The target is a type II toxin-antitoxin system RelE/ParE family toxin from an Anaerolineales bacterium.

Target sequence, possibly a single domain: MKAKILWLESALQDLEALSAKDIDLILRRVDLLSTFSFMGAPMLFDEWEGYRQLICGNQRVIYQVLEDGKIIEIAYIRHTCQHL

Starting nanobody, numbered sequentially along the chain: QVQLQESGGGLVQAGGSLRLSCAASGSIISYFPTGWYRQAPGKEREFVAGINSGGNTNYADSVKGRFTISRDNAKNTVYLQMNSLKPEDTAVYYCAVDSYTSGRGGRLYEEDIAYWGQGTQVTVSS

Structure prediction before any mutation:
């Protein structure tokens, strides 16, 4: 069963700031999470506990897997050069 | 950047036709379910039609058989072909984009809309 992918307002705002090329890559990669929910890596530090990151070019998509894998919440998009 | 541009509204005689367009920046139409809501004076905004990334469509009962939603991914545009128009179709029509990219059919729910257009007026005269 494919997971639902919900984009939180914070992630939508982050997406709006990106180029069309970056948006297209992110949307294509994020779509895979509906089937491969855990393909992103766990985030390492305490303030990111429970979050995962999916690398999409120069951007990382920060998300959570909720409801036993039924819902994926896309929370933030951050440039890979930013300290988290 | 995400922007929605509606066009195609206007004044038409009952029984006539109009085609609304909603052009989106970037490829969001290819992934986010997109559709149309409308609001007539003094009424609540209501769902009209929607289409998801897989091409699955949904229509309000009041427009089934008369309206057709379609998508052109190359142009990042969603269309609403409105045939056999009636005076009760008079409303401002809003393009709407869902906040989910997976697990949704063509039925859009107002509480889950991520992006709204500015609206385009459709007026159907007798």
């Amino acid at each position: 069963m494919k997971a639902k992918i919900l984009w939180l307002e914070s992630a939508l705002q982050d997406l709006e700031a990106l180029s069309a090329k970056d948006i297209d890559l992110i949307l294509r990669r994020v779509d895979l999470l509906s089937t491969f929910s855990f393909m992103g890596a766990p985030m390492l530090f305490d303030e990111w506990e429970g979050y995962r990151q999916l690398i999409c070019g120069n951007q990382r998509v920060i998300y959570q897997v909720l409801e036993d894998g039924k819902i994926i919440e896309i929370a933030y998009i951050r440039h890979t050069c930013q300290h988290l | 950047q995400v922007q929605l541009q509606e066009s195609g509204g206007g004044l038409v005689q009952a029984g006539g036709s109009l085609r609304l367009s909603c052009a989106a920046s970037g490829s969001i139409i290819s992934y986010f379910p997109t559709g149309w809501y409308r609001q007539a004076p003094g009424k609540e905004r209501e769902f009209v039609a929607g289409i998801n990334s897989g091409g699955n469509t949904n229509y309000a009962d009041s427009v089934k058989g008369r309206f057709t939603i379609s998508r052109d991914n190359a142009k990042n545009t969603v269309y609403l072909q409105m045939n056999s128009l009636k005076p009760e179709d008079t409303a401002v029509y809003y393009c709407a984009v869902d906040s989910y990219t997976s697990g949704r059919g063509g039925r859009l729910y107002e509480e889950d809309i991520a992006y709204w257009g500015q609206g385009t007026q459709v007026t159907v005269s007798s």

All structures and binding changes here come from computer prediction, with nothing measured in the lab.

The first candidate swaps the binder's alanine 114 to isoleucine, in the CDR3 loop, where the alanine only grazes target Leu12. Carrying this swap, the binder is predicted to bind far more weakly than the starting design, which remains the working design. The binder shifts, Ile114 finds no steady partner, and Ser27 loses its hydrogen bond to target Asp24. The extra bulk seems to unsettle this particular arrangement.

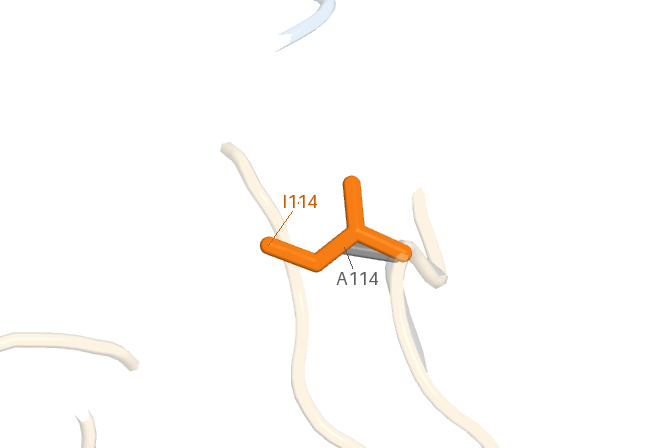
Alanine 114 to isoleucine, overlaid in the new pose, with the old side chain gray and the new one orange; target residues, blue in these close-ups, are too distant to appear. Dashes in these pictures mark polar contacts in a single prediction; the text follows the consensus of the predictions, so the two can differ.

Next come isoleucine 28 to tyrosine in CDR1, plus tyrosine 100 to histidine, serine 102 to aspartate and glycine 103 to aspartate in CDR3. Tyr100 packs along target residues 4 to 6, and Ser102 hydrogen-bonds to the backbone of target Ala3 and Ile5. The other two make only glancing contacts. This variant is a weaker predicted binder than the working design. It docks differently, with Asp102 near the target's Asp31, so charge repulsion may contribute.

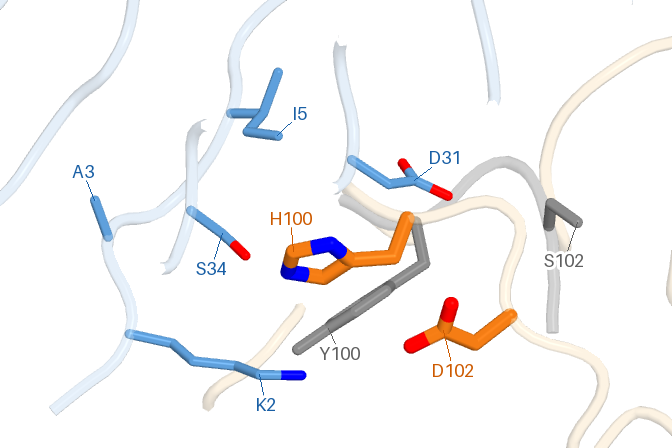
Tyrosine 100 to histidine and serine 102 to aspartate, overlaid near target Ala3, Ile5 and Asp31.

Threonine 101 to valine changes a residue that pairs backbones with target Ile5 and both packs against and hydrogen-bonds to target Trp7. In silico, affinity declines sharply. The binder adopts another pose, with Val101 over by target Leu27 and Asp31. Valine has threonine's shape without its hydroxyl, which may be needed to position the loop in this design.

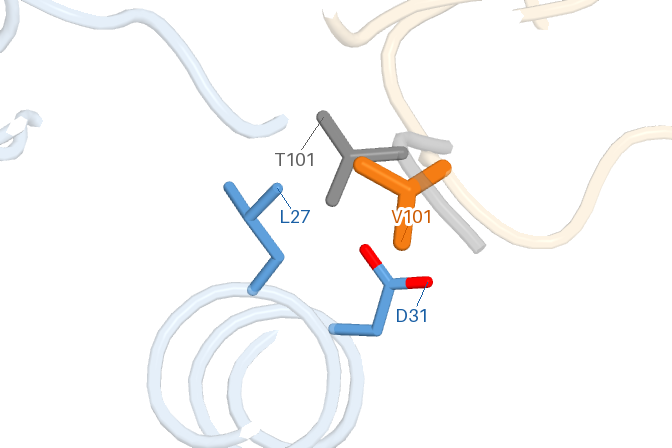
Threonine 101 to valine, overlaid beside target Leu27 and Asp31.

Tyrosine 100 to isoleucine replaces the ring lying across target Lys4, Ile5 and Leu6. Its predicted effect is to weaken binding. Ile100 reaches only Leu6, and the binder's Ser102 loses its backbone bond to Ile5, suggesting a looser hold on the target's strand.

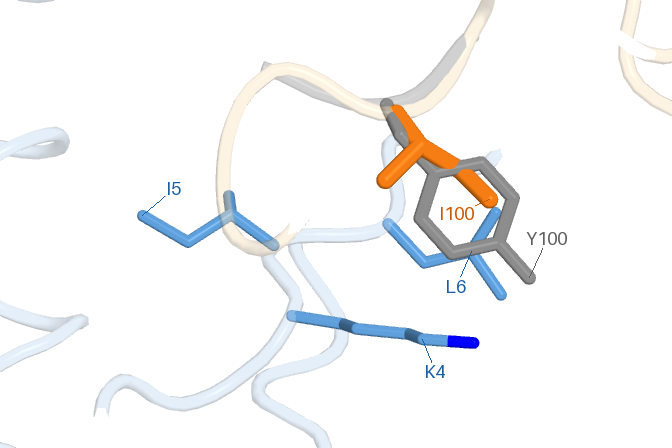
Tyrosine 100 to isoleucine, with target Lys4, Ile5 and Leu6.

Another candidate pairs tyrosine 100 to isoleucine with serine 102 to asparagine, changing both that ring and the serine bonded to target Ala3 and Ile5. Computed affinity increases, and this becomes the working design. In a shifted pose, Asn102 hydrogen-bonds to the backbone of Ala3 and Ile5 and packs on Lys4 and Ile5, while Ile100 covers Ile5 and Leu6. Since Ile100 alone is a setback, asparagine makes the difference here, probably because its longer amide side chain suits the exposed strand edge.

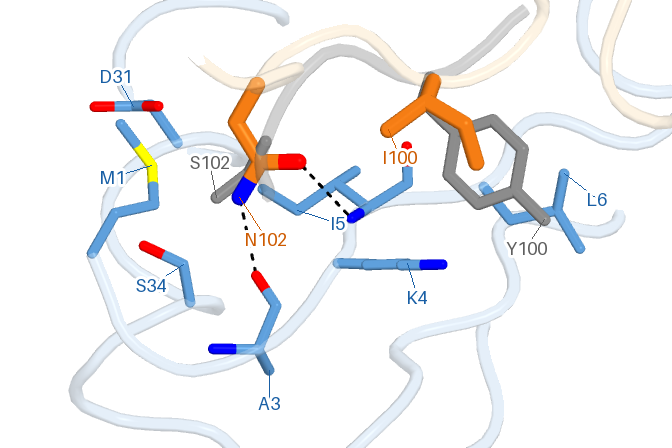
Serine 102 to asparagine and tyrosine 100 to isoleucine, along target Ala3 to Leu6.

Asparagine 102 to tyrosine exchanges those bonds' source for an aromatic residue, at the spot facing target Ala3, Lys4 and Ile5. With it, predicted binding is severely impaired. Tyr102 reaches target Lys2, Ile5 and Ser34 but gives up both bonds to the strand backbone, and the binder's Arg104 approaches the like-charged target Lys4. The new packing apparently cannot replace well-placed hydrogen bonds.

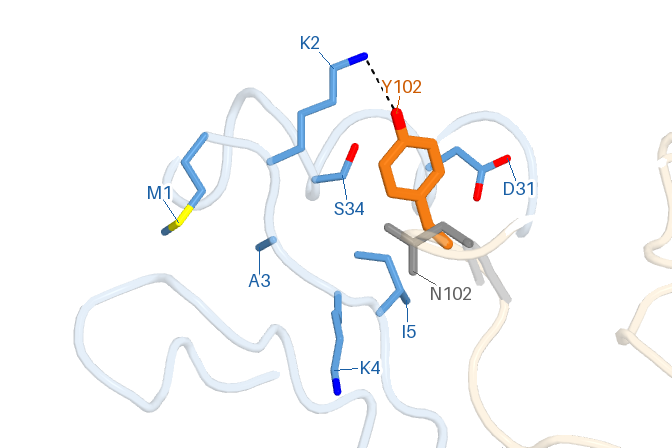
Asparagine 102 to tyrosine, among target Lys2, Ala3, Ile5 and Ser34.

The next candidate combines tyrosine 31 to leucine, glycine 54 to aspartate, isoleucine 100 to leucine and asparagine 102 to serine. Tyr31 rests on Ile23 and Leu27 in a target helix, Gly54 in CDR2 has no steady contact, and the other two hold the strand. The variant is a much weaker binder in the model. Leu31 only brushes the target, and Leu100 and Ser102 move to target Asp31. Leaving the strand probably hurts, though no single swap can be blamed.

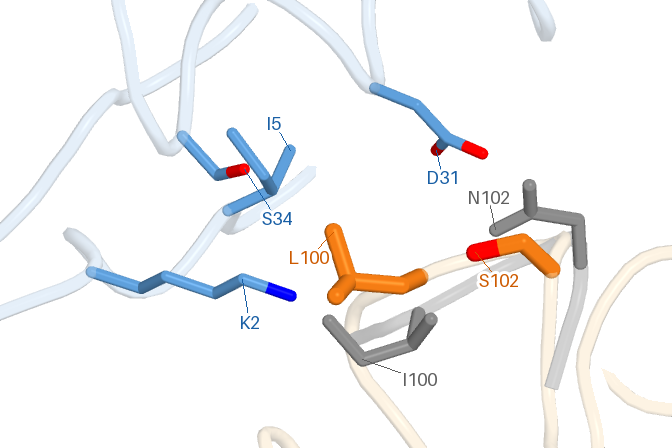
Asparagine 102 to serine and isoleucine 100 to leucine, overlaid near target Ile5, Asp31 and Ser34.

Isoleucine 100 to leucine and asparagine 102 to serine now join tyrosine 31 to proline and glycine 105 to tyrosine. The same helix and strand contacts are involved, and Gly105 has no steady partner. Computed affinity falls far below the working design's. No reliable docking emerges, so contacts cannot explain the loss.

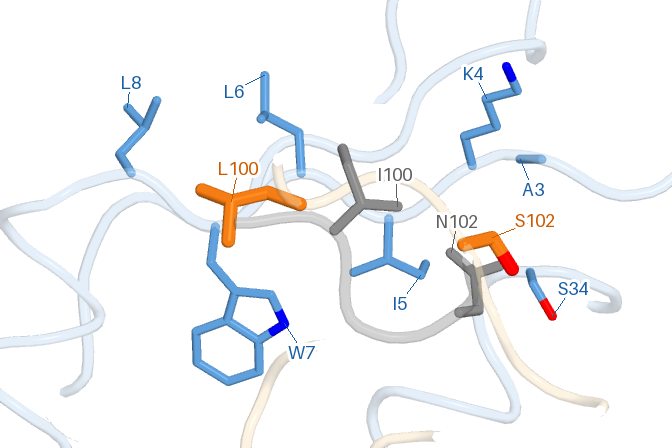
Asparagine 102 to serine and isoleucine 100 to leucine, with target Ala3 to Leu8.

Serine 27 to asparagine comes with isoleucine 100 to phenylalanine. The serine skims target Ile23, and the isoleucine packs on target Ile5 and Leu6. Together the swaps are predicted to weaken binding. Asn27 has no steady contact, yet Phe100 adds target Lys4 and Tyr31 gains a hydrogen bond to target Asp24. The contacts leave this decline unexplained.

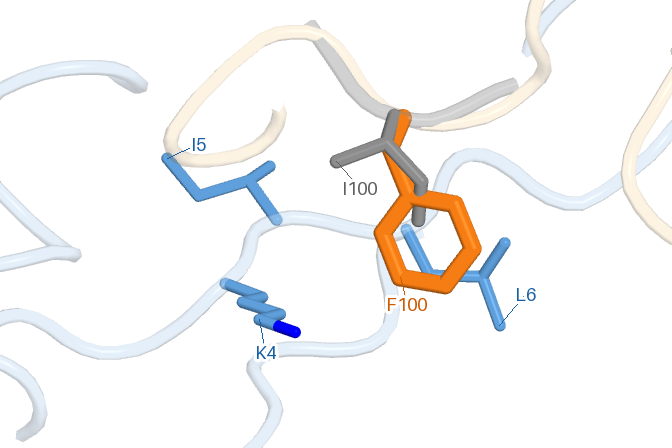
Isoleucine 100 to phenylalanine, against target Lys4, Ile5 and Leu6.

Tyrosine 31 to aspartate and tyrosine 115 to valine remove two rings. One lies on target Ile23 and Leu27, while the other packs on target Leu12 and hydrogen-bonds to Glu16. Predicted affinity drops steeply, and the model finds no convincing pose. A charge facing greasy residues and reduced cover for Leu12 are both plausible causes.

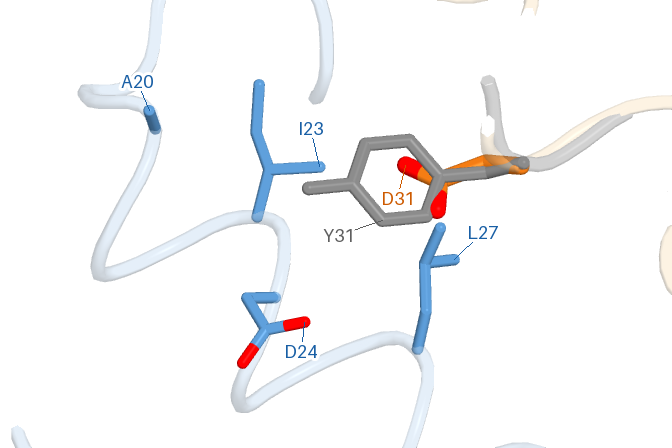
Tyrosine 31 to aspartate, laid onto the earlier pose near target Ile23, Asp24 and Leu27.

Tyrosine 115 to phenylalanine removes just the hydroxyl from the residue contacting target Leu12 and Glu16. Carrying it, the binder is expected to bind less well. Phe115 packs on target Glu9 and Leu12 but loses the hydrogen bond to Glu16, which suggests that the hydroxyl helps in this design.

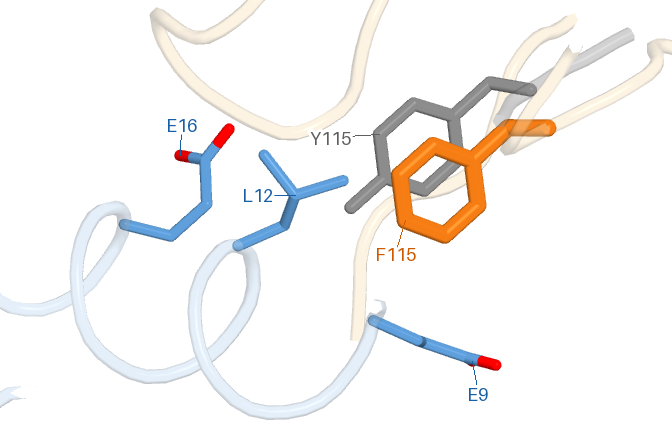
Tyrosine 115 to phenylalanine, with target Glu9, Leu12 and Glu16.

Serine 99 to leucine accompanies isoleucine 100 to phenylalanine. Ser99 pairs backbones with target Trp7, next to Ile100's contacts with Ile5 and Leu6. This variant is a far weaker predicted binder. Leu99 packs on target Trp7 and Leu12, but its backbone bond disappears, as do Thr101's bonds to Ile5 and Trp7. The bulk may pry the strands apart, and a new salt bridge from binder Asp112 to target Lys4 does not compensate.

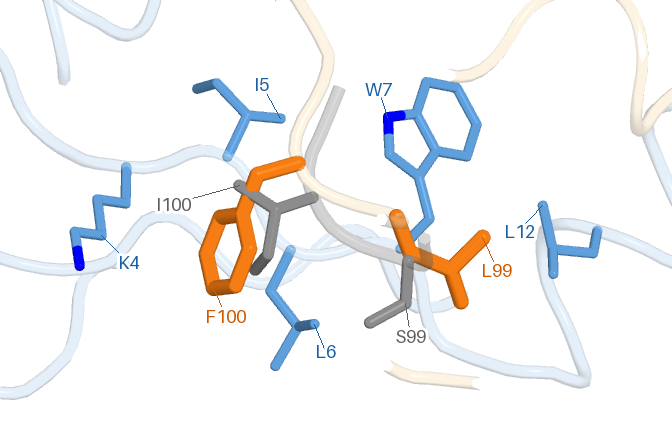
Serine 99 to leucine and isoleucine 100 to phenylalanine, near target Lys4 to Trp7 and Leu12.

Serine 27 to methionine and alanine 114 to glycine alter residues that lightly touch target Ile23 and Leu12, respectively. In silico, affinity declines greatly. Met27 packs on Leu12, Gly114 has no steady contact, and the binder's Val2 moves from target Glu16 to Glu9. That suggests the binder sits less favorably along the helix, through either swap or both.

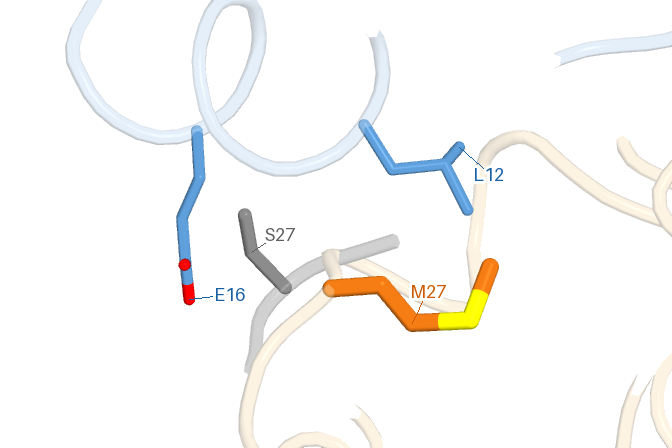
Serine 27 to methionine, overlaid beside target Leu12 and Glu16.

Glycine 103 to arginine changes a CDR3 residue with no steady target contact. Its predicted effect is to strengthen binding, and it joins the working design. Arg103 has no steady partner either, though Ile100 now packs on target Lys4. The benefit may be indirect, since replacing glycine can restrict a loop's flexibility.

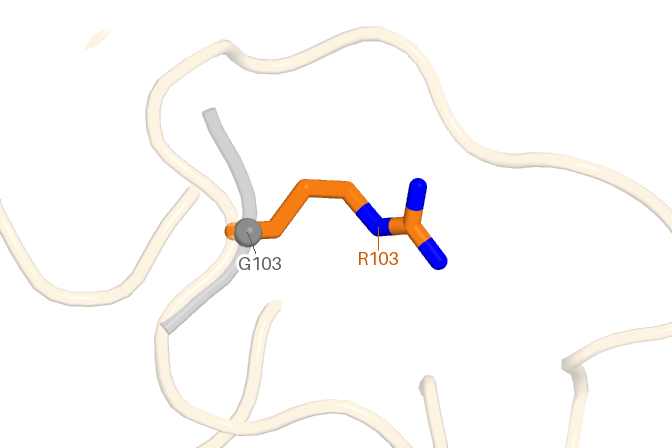
Glycine 103 to arginine, with no target residue near enough to draw.

Serine 99 to isoleucine and isoleucine 100 to valine revisit the backbone bond to target Trp7 and the packing on Lys4 and Leu6. Computed affinity decreases sharply. Ile99 packs on Leu6 and Trp7 without the backbone bond, and Val100 retains only Lys4. As with leucine, a larger residue at 99 appears to disturb strand pairing, though the second swap may share the blame.

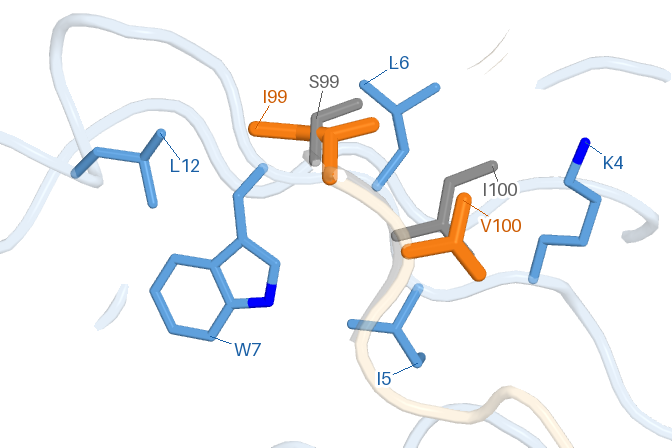
Serine 99 to isoleucine and isoleucine 100 to valine, near target Lys4 to Trp7.

Next are isoleucine 28 to phenylalanine, asparagine 56 to serine, threonine 101 to valine and alanine 114 to isoleucine. Ile28 now packs on target Leu15 and Glu16, Asn56 has no steady contact, Thr101 bonds to target Ile5 and Trp7, and Ala114 grazes target Leu12. With these swaps, predicted binding improves, and all four enter the working design.

Phe28 spans target Leu12, Leu15, Glu16 and Ile23, and Ile114 packs on Leu8, Glu9 and Leu12. Val101 keeps the backbone bond to Ile5 and packs on Ile5 and Trp7, while Ser56 stays out of contact. Broader hydrophobic cover is a likely reason, though credit cannot be divided. Val101 and Ile114 each fare badly alone in the starting design, so their value evidently depends on their surroundings.

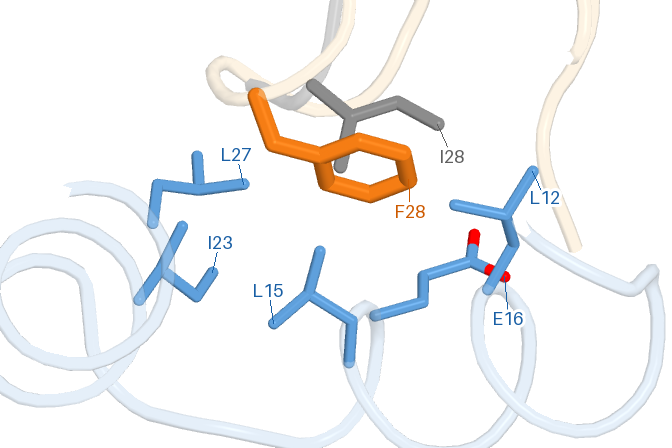
Isoleucine 28 to phenylalanine, among target Leu12, Leu15, Glu16 and Ile23.

Another set is phenylalanine 32 to arginine, serine 99 to leucine, isoleucine 100 to valine and tyrosine 115 to leucine. Phe32 packs on target Trp7 and Leu12, Tyr115 also touches Leu12, and the other two hold the strand. The variant is a much weaker predicted binder, with no dependable pose. Burying a charge on this hydrophobic patch could be costly, as could enlarging residue 99.

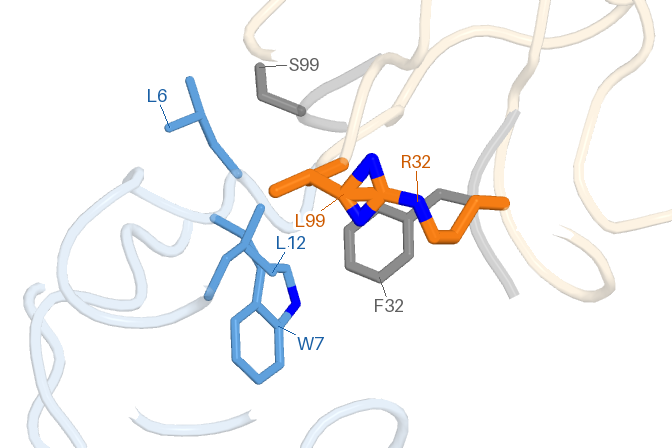
Phenylalanine 32 to arginine and serine 99 to leucine, laid onto the earlier pose by target Leu6, Trp7 and Leu12.

Phenylalanine 28 to proline, tyrosine 31 to phenylalanine and phenylalanine 32 to leucine come with isoleucine 100 to leucine. The three CDR1 rings cover the target's helices and Trp7, Tyr31 bonds to target Asp24, and Ile100 sits on the strand. Modelled affinity declines steeply, and the docking is uncertain. Losing two rings and a hydroxyl may strip away too much of the interface.

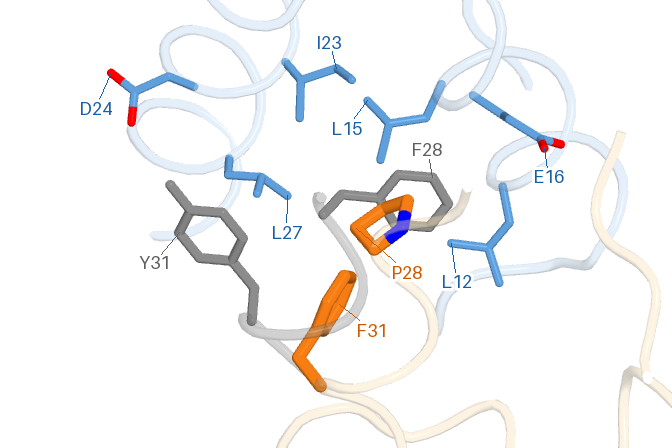
Phenylalanine 28 to proline and tyrosine 31 to phenylalanine, near target Leu12, Leu15, Ile23, Asp24 and Leu27.

The best design overall carries Phe28, Ser56, Ile100, Val101, Asn102, Arg103 and Ile114. It has a confidently modelled interface and is predicted to bind far better than the start.

Final sequence: QVQLQESGGGLVQAGGSLRLSCAASGSFISYFPTGWYRQAPGKEREFVAGINSGGSTNYADSVKGRFTISRDNAKNTVYLQMNSLKPEDTAVYYCAVDSIVNRRGGRLYEEDIIYWGQGTQVTVSS

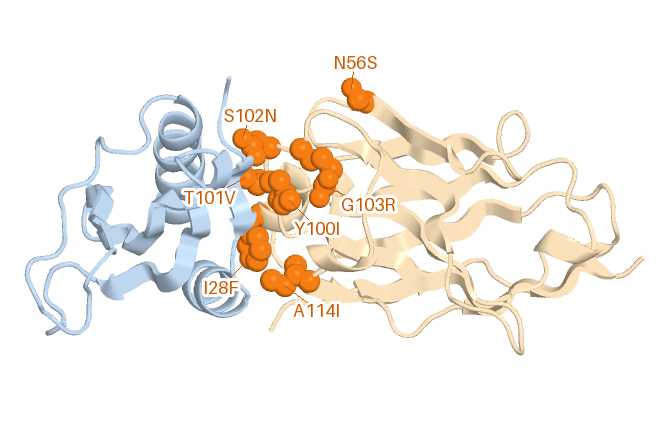
The final complex, with the target pale blue, the binder pale orange and the changed side chains as orange spheres.

The predictions favor a binder that pairs its CDR3 with the target's strand edge, from Ala3 to Trp7. That means a small serine at 99 and a backbone bond from 101, where threonine or valine serves depending on context. They favor asparagine at 102 for hydrogen bonds to the target backbone, with isoleucine beside it at 100 covering Lys4 and Leu6. Arginine at 103 helps for unclear reasons, despite ending up near the target's positive Lys4.

They also favor hydrophobic cover around target Leu12, supplied by the binder's Phe28, Phe32, Ile114 and Tyr115, with Tyr31 packing on target Leu27 and bonding to Asp24. They disfavor tyrosine at 102, and combinations that enlarge 99, put an acid at 102 near target Asp31, or replace the CDR1 rings with charges or smaller residues. Added packing is generally a poor trade when it costs the hydrogen bonds along the strand.